An arginine on one strand of the target, a Nudix hydrolase domain-containing protein from Bacteroidota, meets three acidic side chains and a tryptophan from an 88-residue minibinder.

Target sequence: MKKDIDFHPVTGVKLAIAREKVNGNTEWGVYIINHNMIELKNLMVTSKGYGLINGEETKTSTLRHMIEELGSESIAKIEPIDPKLFALNNEFWVSYYILDQIFDKKFVFVEGSMDEKNVQHIPALDLEGVLHP

Starting binder: MSREEVLKKMKEYAKEAKEVYDLAVKYGADPGSVWFLKDLVEDLEWYYDVLYNSEDEGVLAMAKRALKRFKEDMEEVKKILKEVEELQ

That arginine is Arg64, and it faces the binder's helix 2. Helix 3 lies against the target's Tyr97 and Ile102, and both helices touch target Met44. Each step below mutates the reference, meaning the best design so far. Every gain, loss or tie is a computed estimate, as is every structure, and none is a measurement.

## Step 1: R69H

R69H, in helix 3, is predicted to bind worse. Arg69 has no stable contact with the target, and the histidine variant cannot be placed reliably, so the contacts leave the loss unexplained.

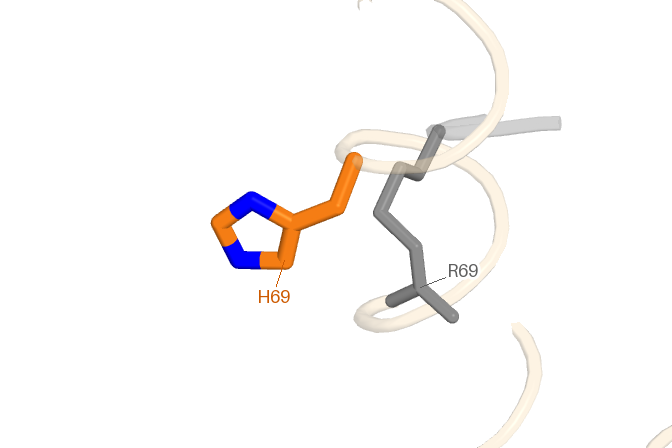
R69H, with the old side chain gray and the new one orange; target residues, blue in other close-ups, are too distant to be drawn. Dashes in these pictures mark polar contacts in a single prediction; the text goes by what most predictions agree on, which may be fewer bonds.

## Step 2: M62Y

M62Y comes out far behind in the prediction. Met62, in helix 3, nestles among the target's Met44, Ser95, Tyr96, Tyr97 and Ile102. With tyrosine there is no trustworthy model of the complex. A flexible methionine probably fits this surface in a way that a rigid, wider ring cannot.

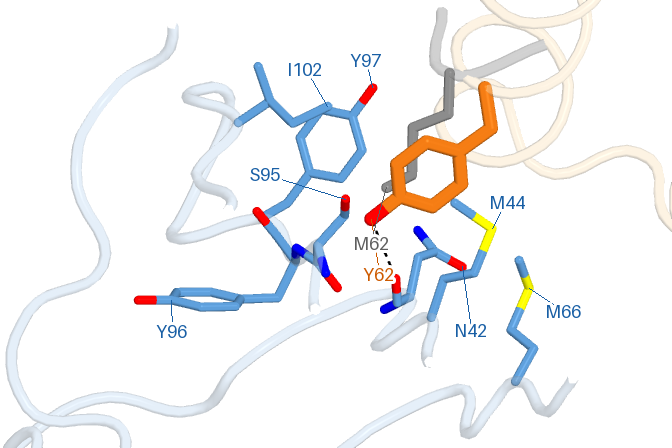
M62Y among target residues including Met44, Tyr97 and Ile102.

## Step 3: M10L and R65H

Together, M10L and R65H are expected to help, and both enter the reference. Position 10, in helix 1, has no lasting target contact with either side chain. In helix 3, His65 rests on target Ile102 as arginine did, but replaces the salt bridge to target Asp104 with a hydrogen bond. Helix 2 gains and loses contacts too, one gain being a salt bridge from Asp39 to target Lys48. Neither mutation can be credited alone.

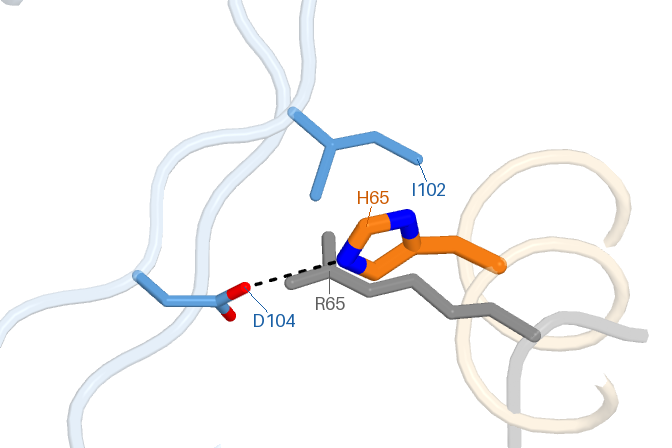
R65H beside target Ile102 and Asp104.

## Step 4: V50S and A61L

The variant with V50S and A61L is predicted to bind much worse. In the reference, Val50 of helix 2 touches target Met44 and Met66, and Ala61 of helix 3 touches target Tyr97. The variant has no dependable placement. Serine may give up nonpolar packing, leucine may crowd the tyrosine, or both.

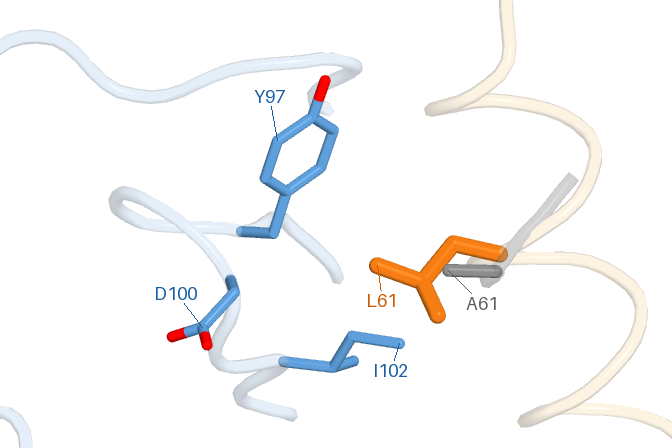
A61L with target Tyr97, Asp100 and Ile102.

## Step 5: E42D and D43S

Shortening two helix 2 residues, through E42D and D43S, is expected to hurt badly. Glu42 and Asp43 each form a salt bridge with target Arg64. Afterwards, Asp42 hardly reaches it and Ser43 offers only a hydrogen bond, while some contacts elsewhere also disappear. Losing both charge pairs is a likely cause, though their shares cannot be separated.

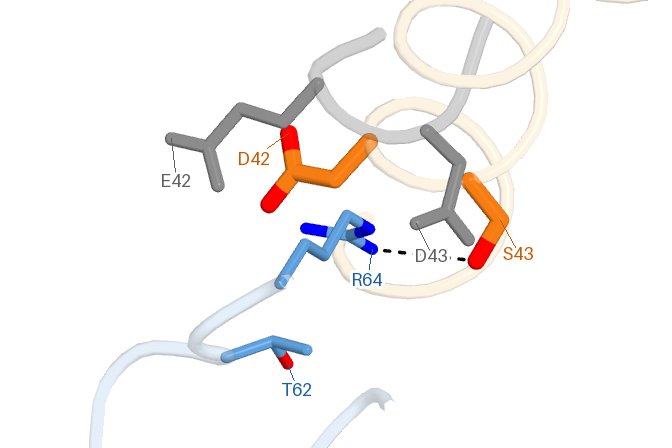
E42D and D43S near target Thr62 and Arg64.

## Step 6: D56Y

The prediction puts the loop mutation D56Y far behind. Asp56 hydrogen-bonds to target Asn42, whereas tyrosine simply leans against it. That modest change hardly explains so large a loss; perhaps the binder's loop also accommodates a bulky ring poorly.

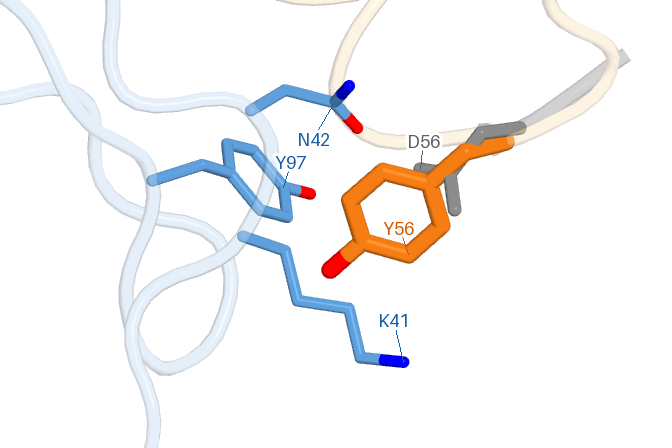
D56Y with target Lys41, Asn42 and Tyr97.

## Step 7: Y47L

With Y47L, the design is predicted to bind far worse. Tyr47, in helix 2, lies against target Met44, and the leucine variant yields no reliable complex. Aromatic rings pair well with methionine sulfur, so hydrophobicity alone may be insufficient here.

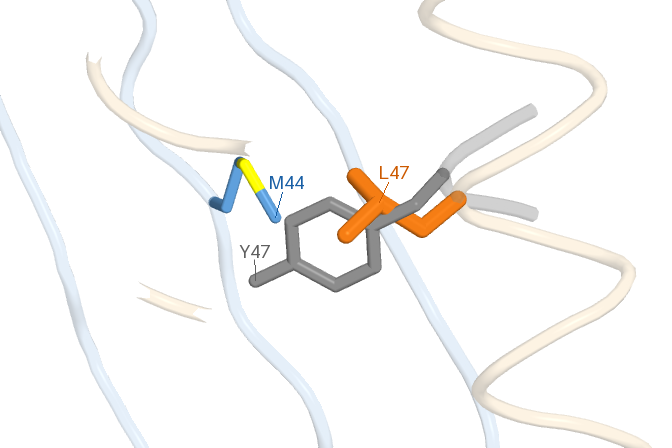
Y47L next to target Met44.

## Step 8: W35Q and A61E

W35Q with A61E comes out a long way behind in the prediction. Trp35, in helix 2, covers target Lys48 and Lys59, while glutamine reaches only Lys59. Glu61 still touches target Tyr97. The binder's Asp39 also loses its salt bridge to Lys48 and its backbone hydrogen bond with target Arg64. The broad tryptophan ring may support that network, but the new charge at position 61 could also be responsible.

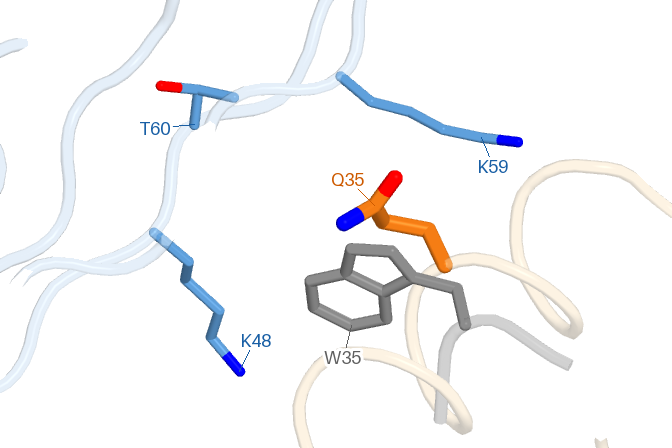
W35Q with target Lys48, Lys59 and Thr60.

## Step 9: P31K

P31K is predicted to bind better and is carried forward. Pro31, at the start of helix 2, makes no persistent target contact, while lysine just grazes target Glu56 and Glu57. Attraction to this acidic pair is a plausible reason. The hydrogen bond from binder Asp56 to target Asn42 disappears, suggesting that the bond itself is dispensable.

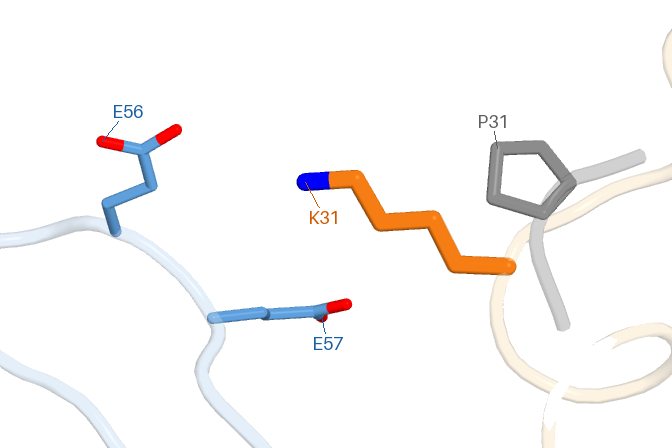
P31K near target Glu56 and Glu57.

## Step 10: H65Y

H65Y comes out about level in the prediction, so the reference keeps histidine. Both rings sit on target Ile102 and hydrogen-bond to target Asp104. Tyrosine adds packing against Asp104, to no evident benefit.

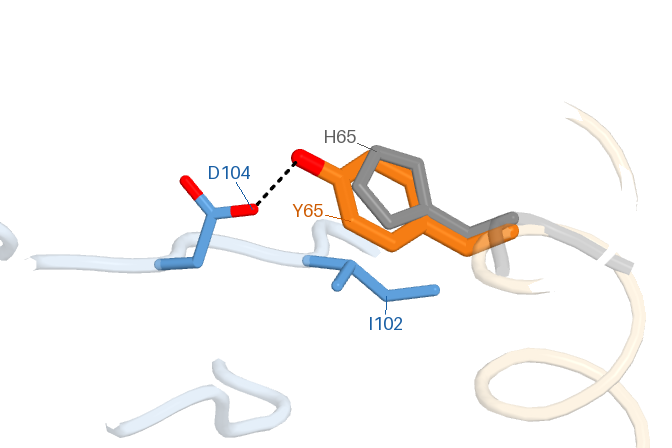
H65Y beside target Ile102 and Asp104.

## Step 11: G32R and L44N

The helix 2 pair G32R and L44N comes out ahead in the prediction and joins the reference. Gly32 has no regular partner on the target, but arginine forms a salt bridge with target Glu57. Binder position 44 makes no consistent target contact before or after. The new charge pair is the visible candidate for the gain, although an indirect effect of L44N cannot be excluded.

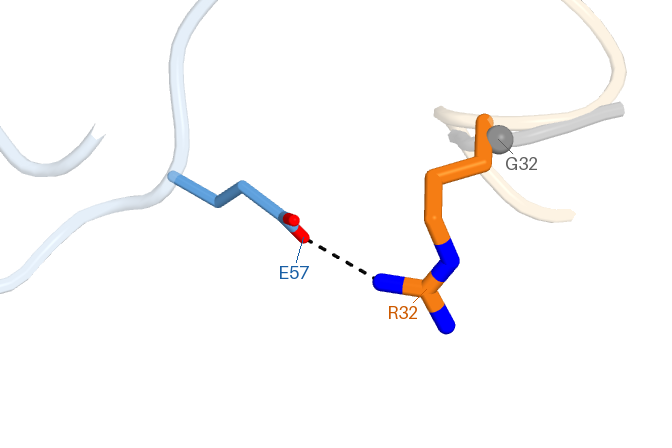
G32R with target Glu57.

## Step 12: E42Q and V50I

Combining E42Q and V50I is expected to make little difference, and neither is kept. Gln42 still lies along target Arg64, with a hydrogen bond in place of the salt bridge. Ile50 touches target Met44 and Met66 just as valine does. Set beside step 5, this hints that reach matters more than charge at position 42, unless the two mutations offset each other.

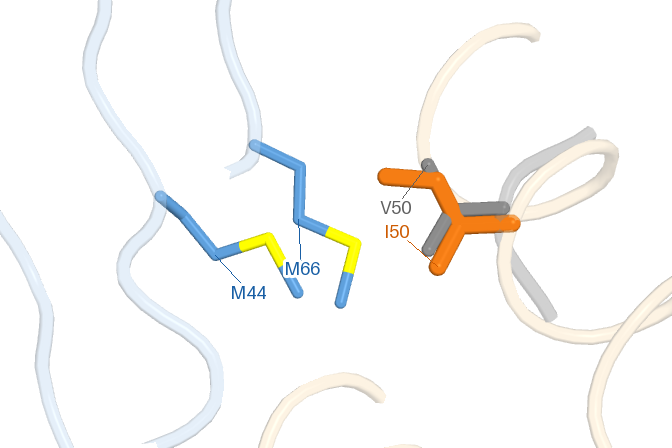
V50I with target Met44 and Met66.

## Step 13: D39S

D39S is expected to hurt greatly. From helix 2, Asp39 forms salt bridges with the target's Lys48, Lys59 and Arg64, a hydrogen bond with Thr62 and a backbone hydrogen bond with Arg64. Serine merely touches Lys48. The binder's Arg32 and Val50 lose their target contacts as well, so a carboxylate in this basic cluster probably helps seat the whole helix.

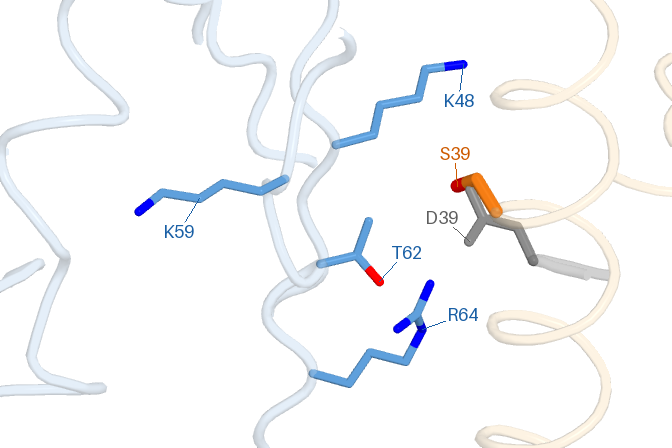
D39S among target Lys48, Lys59, Thr62 and Arg64.

## Step 14: D43Q and W46E

A design carrying D43Q and W46E is predicted to bind much worse. Asp43 pairs with target Arg64, and Trp46, a turn further along helix 2, spreads over the target's Met44, Thr46, Arg64 and His65. The variant cannot be positioned with confidence. It gives up both a charge partner and a broad packing surface, and either could matter.

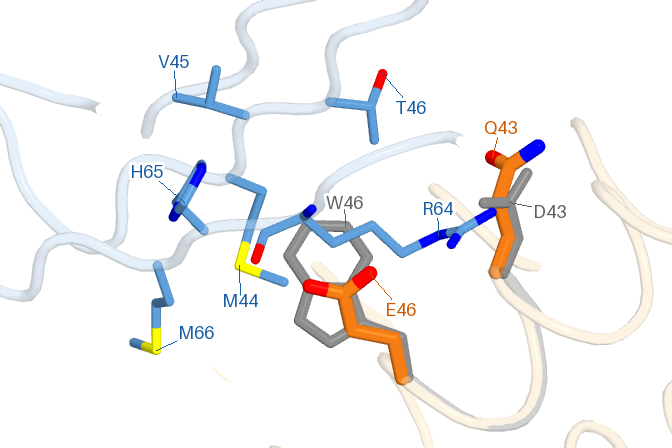
W46E and D43Q laid onto the earlier design's pose, with target residues including Met44, Thr46 and Arg64.

## Step 15: D30P and H65K

The prediction is essentially unchanged by D30P and H65K, and the reference stands. Loop position 30 has no firm target contact in either form. Lys65 keeps the packing on target Ile102 and makes a salt bridge with target Asp104. Elsewhere, contacts with target Asn42 return, while binder Ala61 leaves target Tyr97. Position 65 appears to accept several ways of engaging the same two partners.

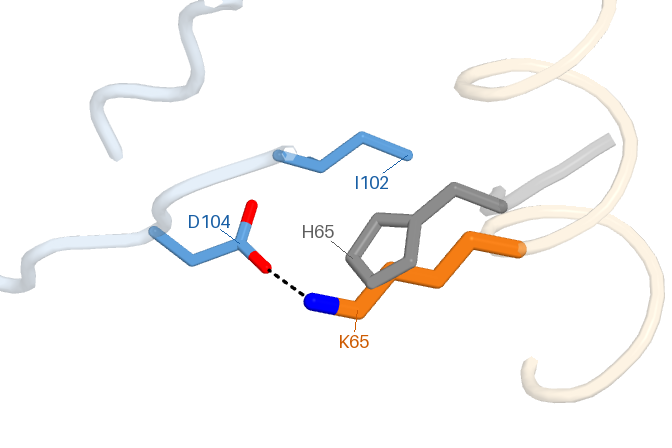
H65K beside target Ile102 and Asp104.

## Step 16: W46E and G58S

W46E paired with G58S falls far behind in the prediction. Gly58, in helix 3, only brushes target Asn42 and Tyr97, whereas Trp46 spans the surface from target Met44 to Arg64. No convincing arrangement emerges for the variant. Both designs containing W46E fare poorly, which points to the tryptophan, although that mutation is never tested alone.

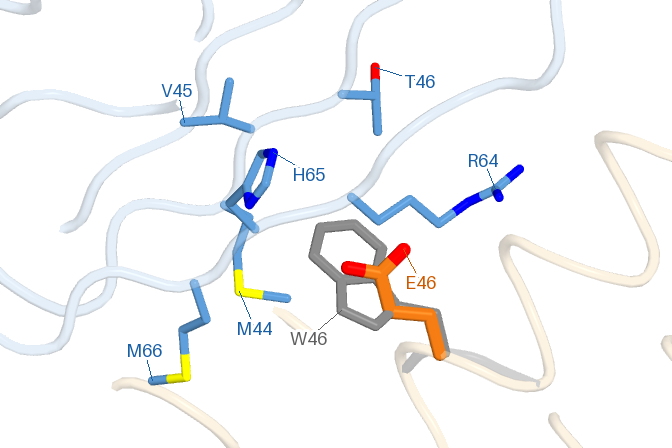
W46E laid onto the earlier design's pose, with target residues including Met44, Arg64 and His65.

## The resulting design

The best design is the reference from step 11, which carries M10L, P31K, G32R, L44N and R65H. It is predicted to bind far better than the starting binder, and its interface is modelled with confidence.

Final binder: MSREEVLKKLKEYAKEAKEVYDLAVKYGADKRSVWFLKDLVEDNEWYYDVLYNSEDEGVLAMAKHALKRFKEDMEEVKKILKEVEELQ

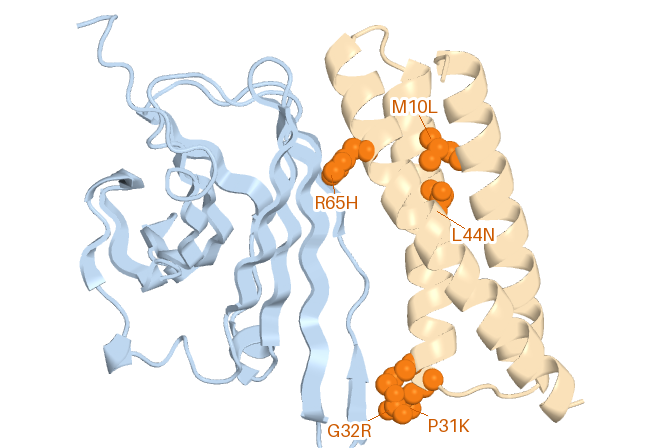
The whole final complex, with the target pale blue, the binder pale orange and side chains that differ from the start as orange spheres.

The predictions favor a helix 2 that complements the target's charges. Aspartate at position 39 serves the target's Lys48, Lys59 and Arg64, supported by aspartate at 43 and glutamate, or perhaps glutamine, at 42. Basic residues at 31 and 32 suit the target's Glu56 and Glu57, with the cleaner evidence for Lys31.

For packing, they favor Trp46, Tyr47 and valine or isoleucine at 50 around target Met44, with Trp35 along target Lys59. On helix 3, they prefer flexible Met62 and probably a small residue at 61. Position 65 is more permissive: histidine, tyrosine and lysine each cover target Ile102 and offer a polar group to target Asp104.

The changes to avoid are tyrosine at binder position 56 or 62, leucine at 47 and serine at 39. On the evidence of paired mutations, the predictions also disfavor shortening the other partners of target Arg64, or putting polar side chains in place of the binder's Trp35, Trp46 or Val50.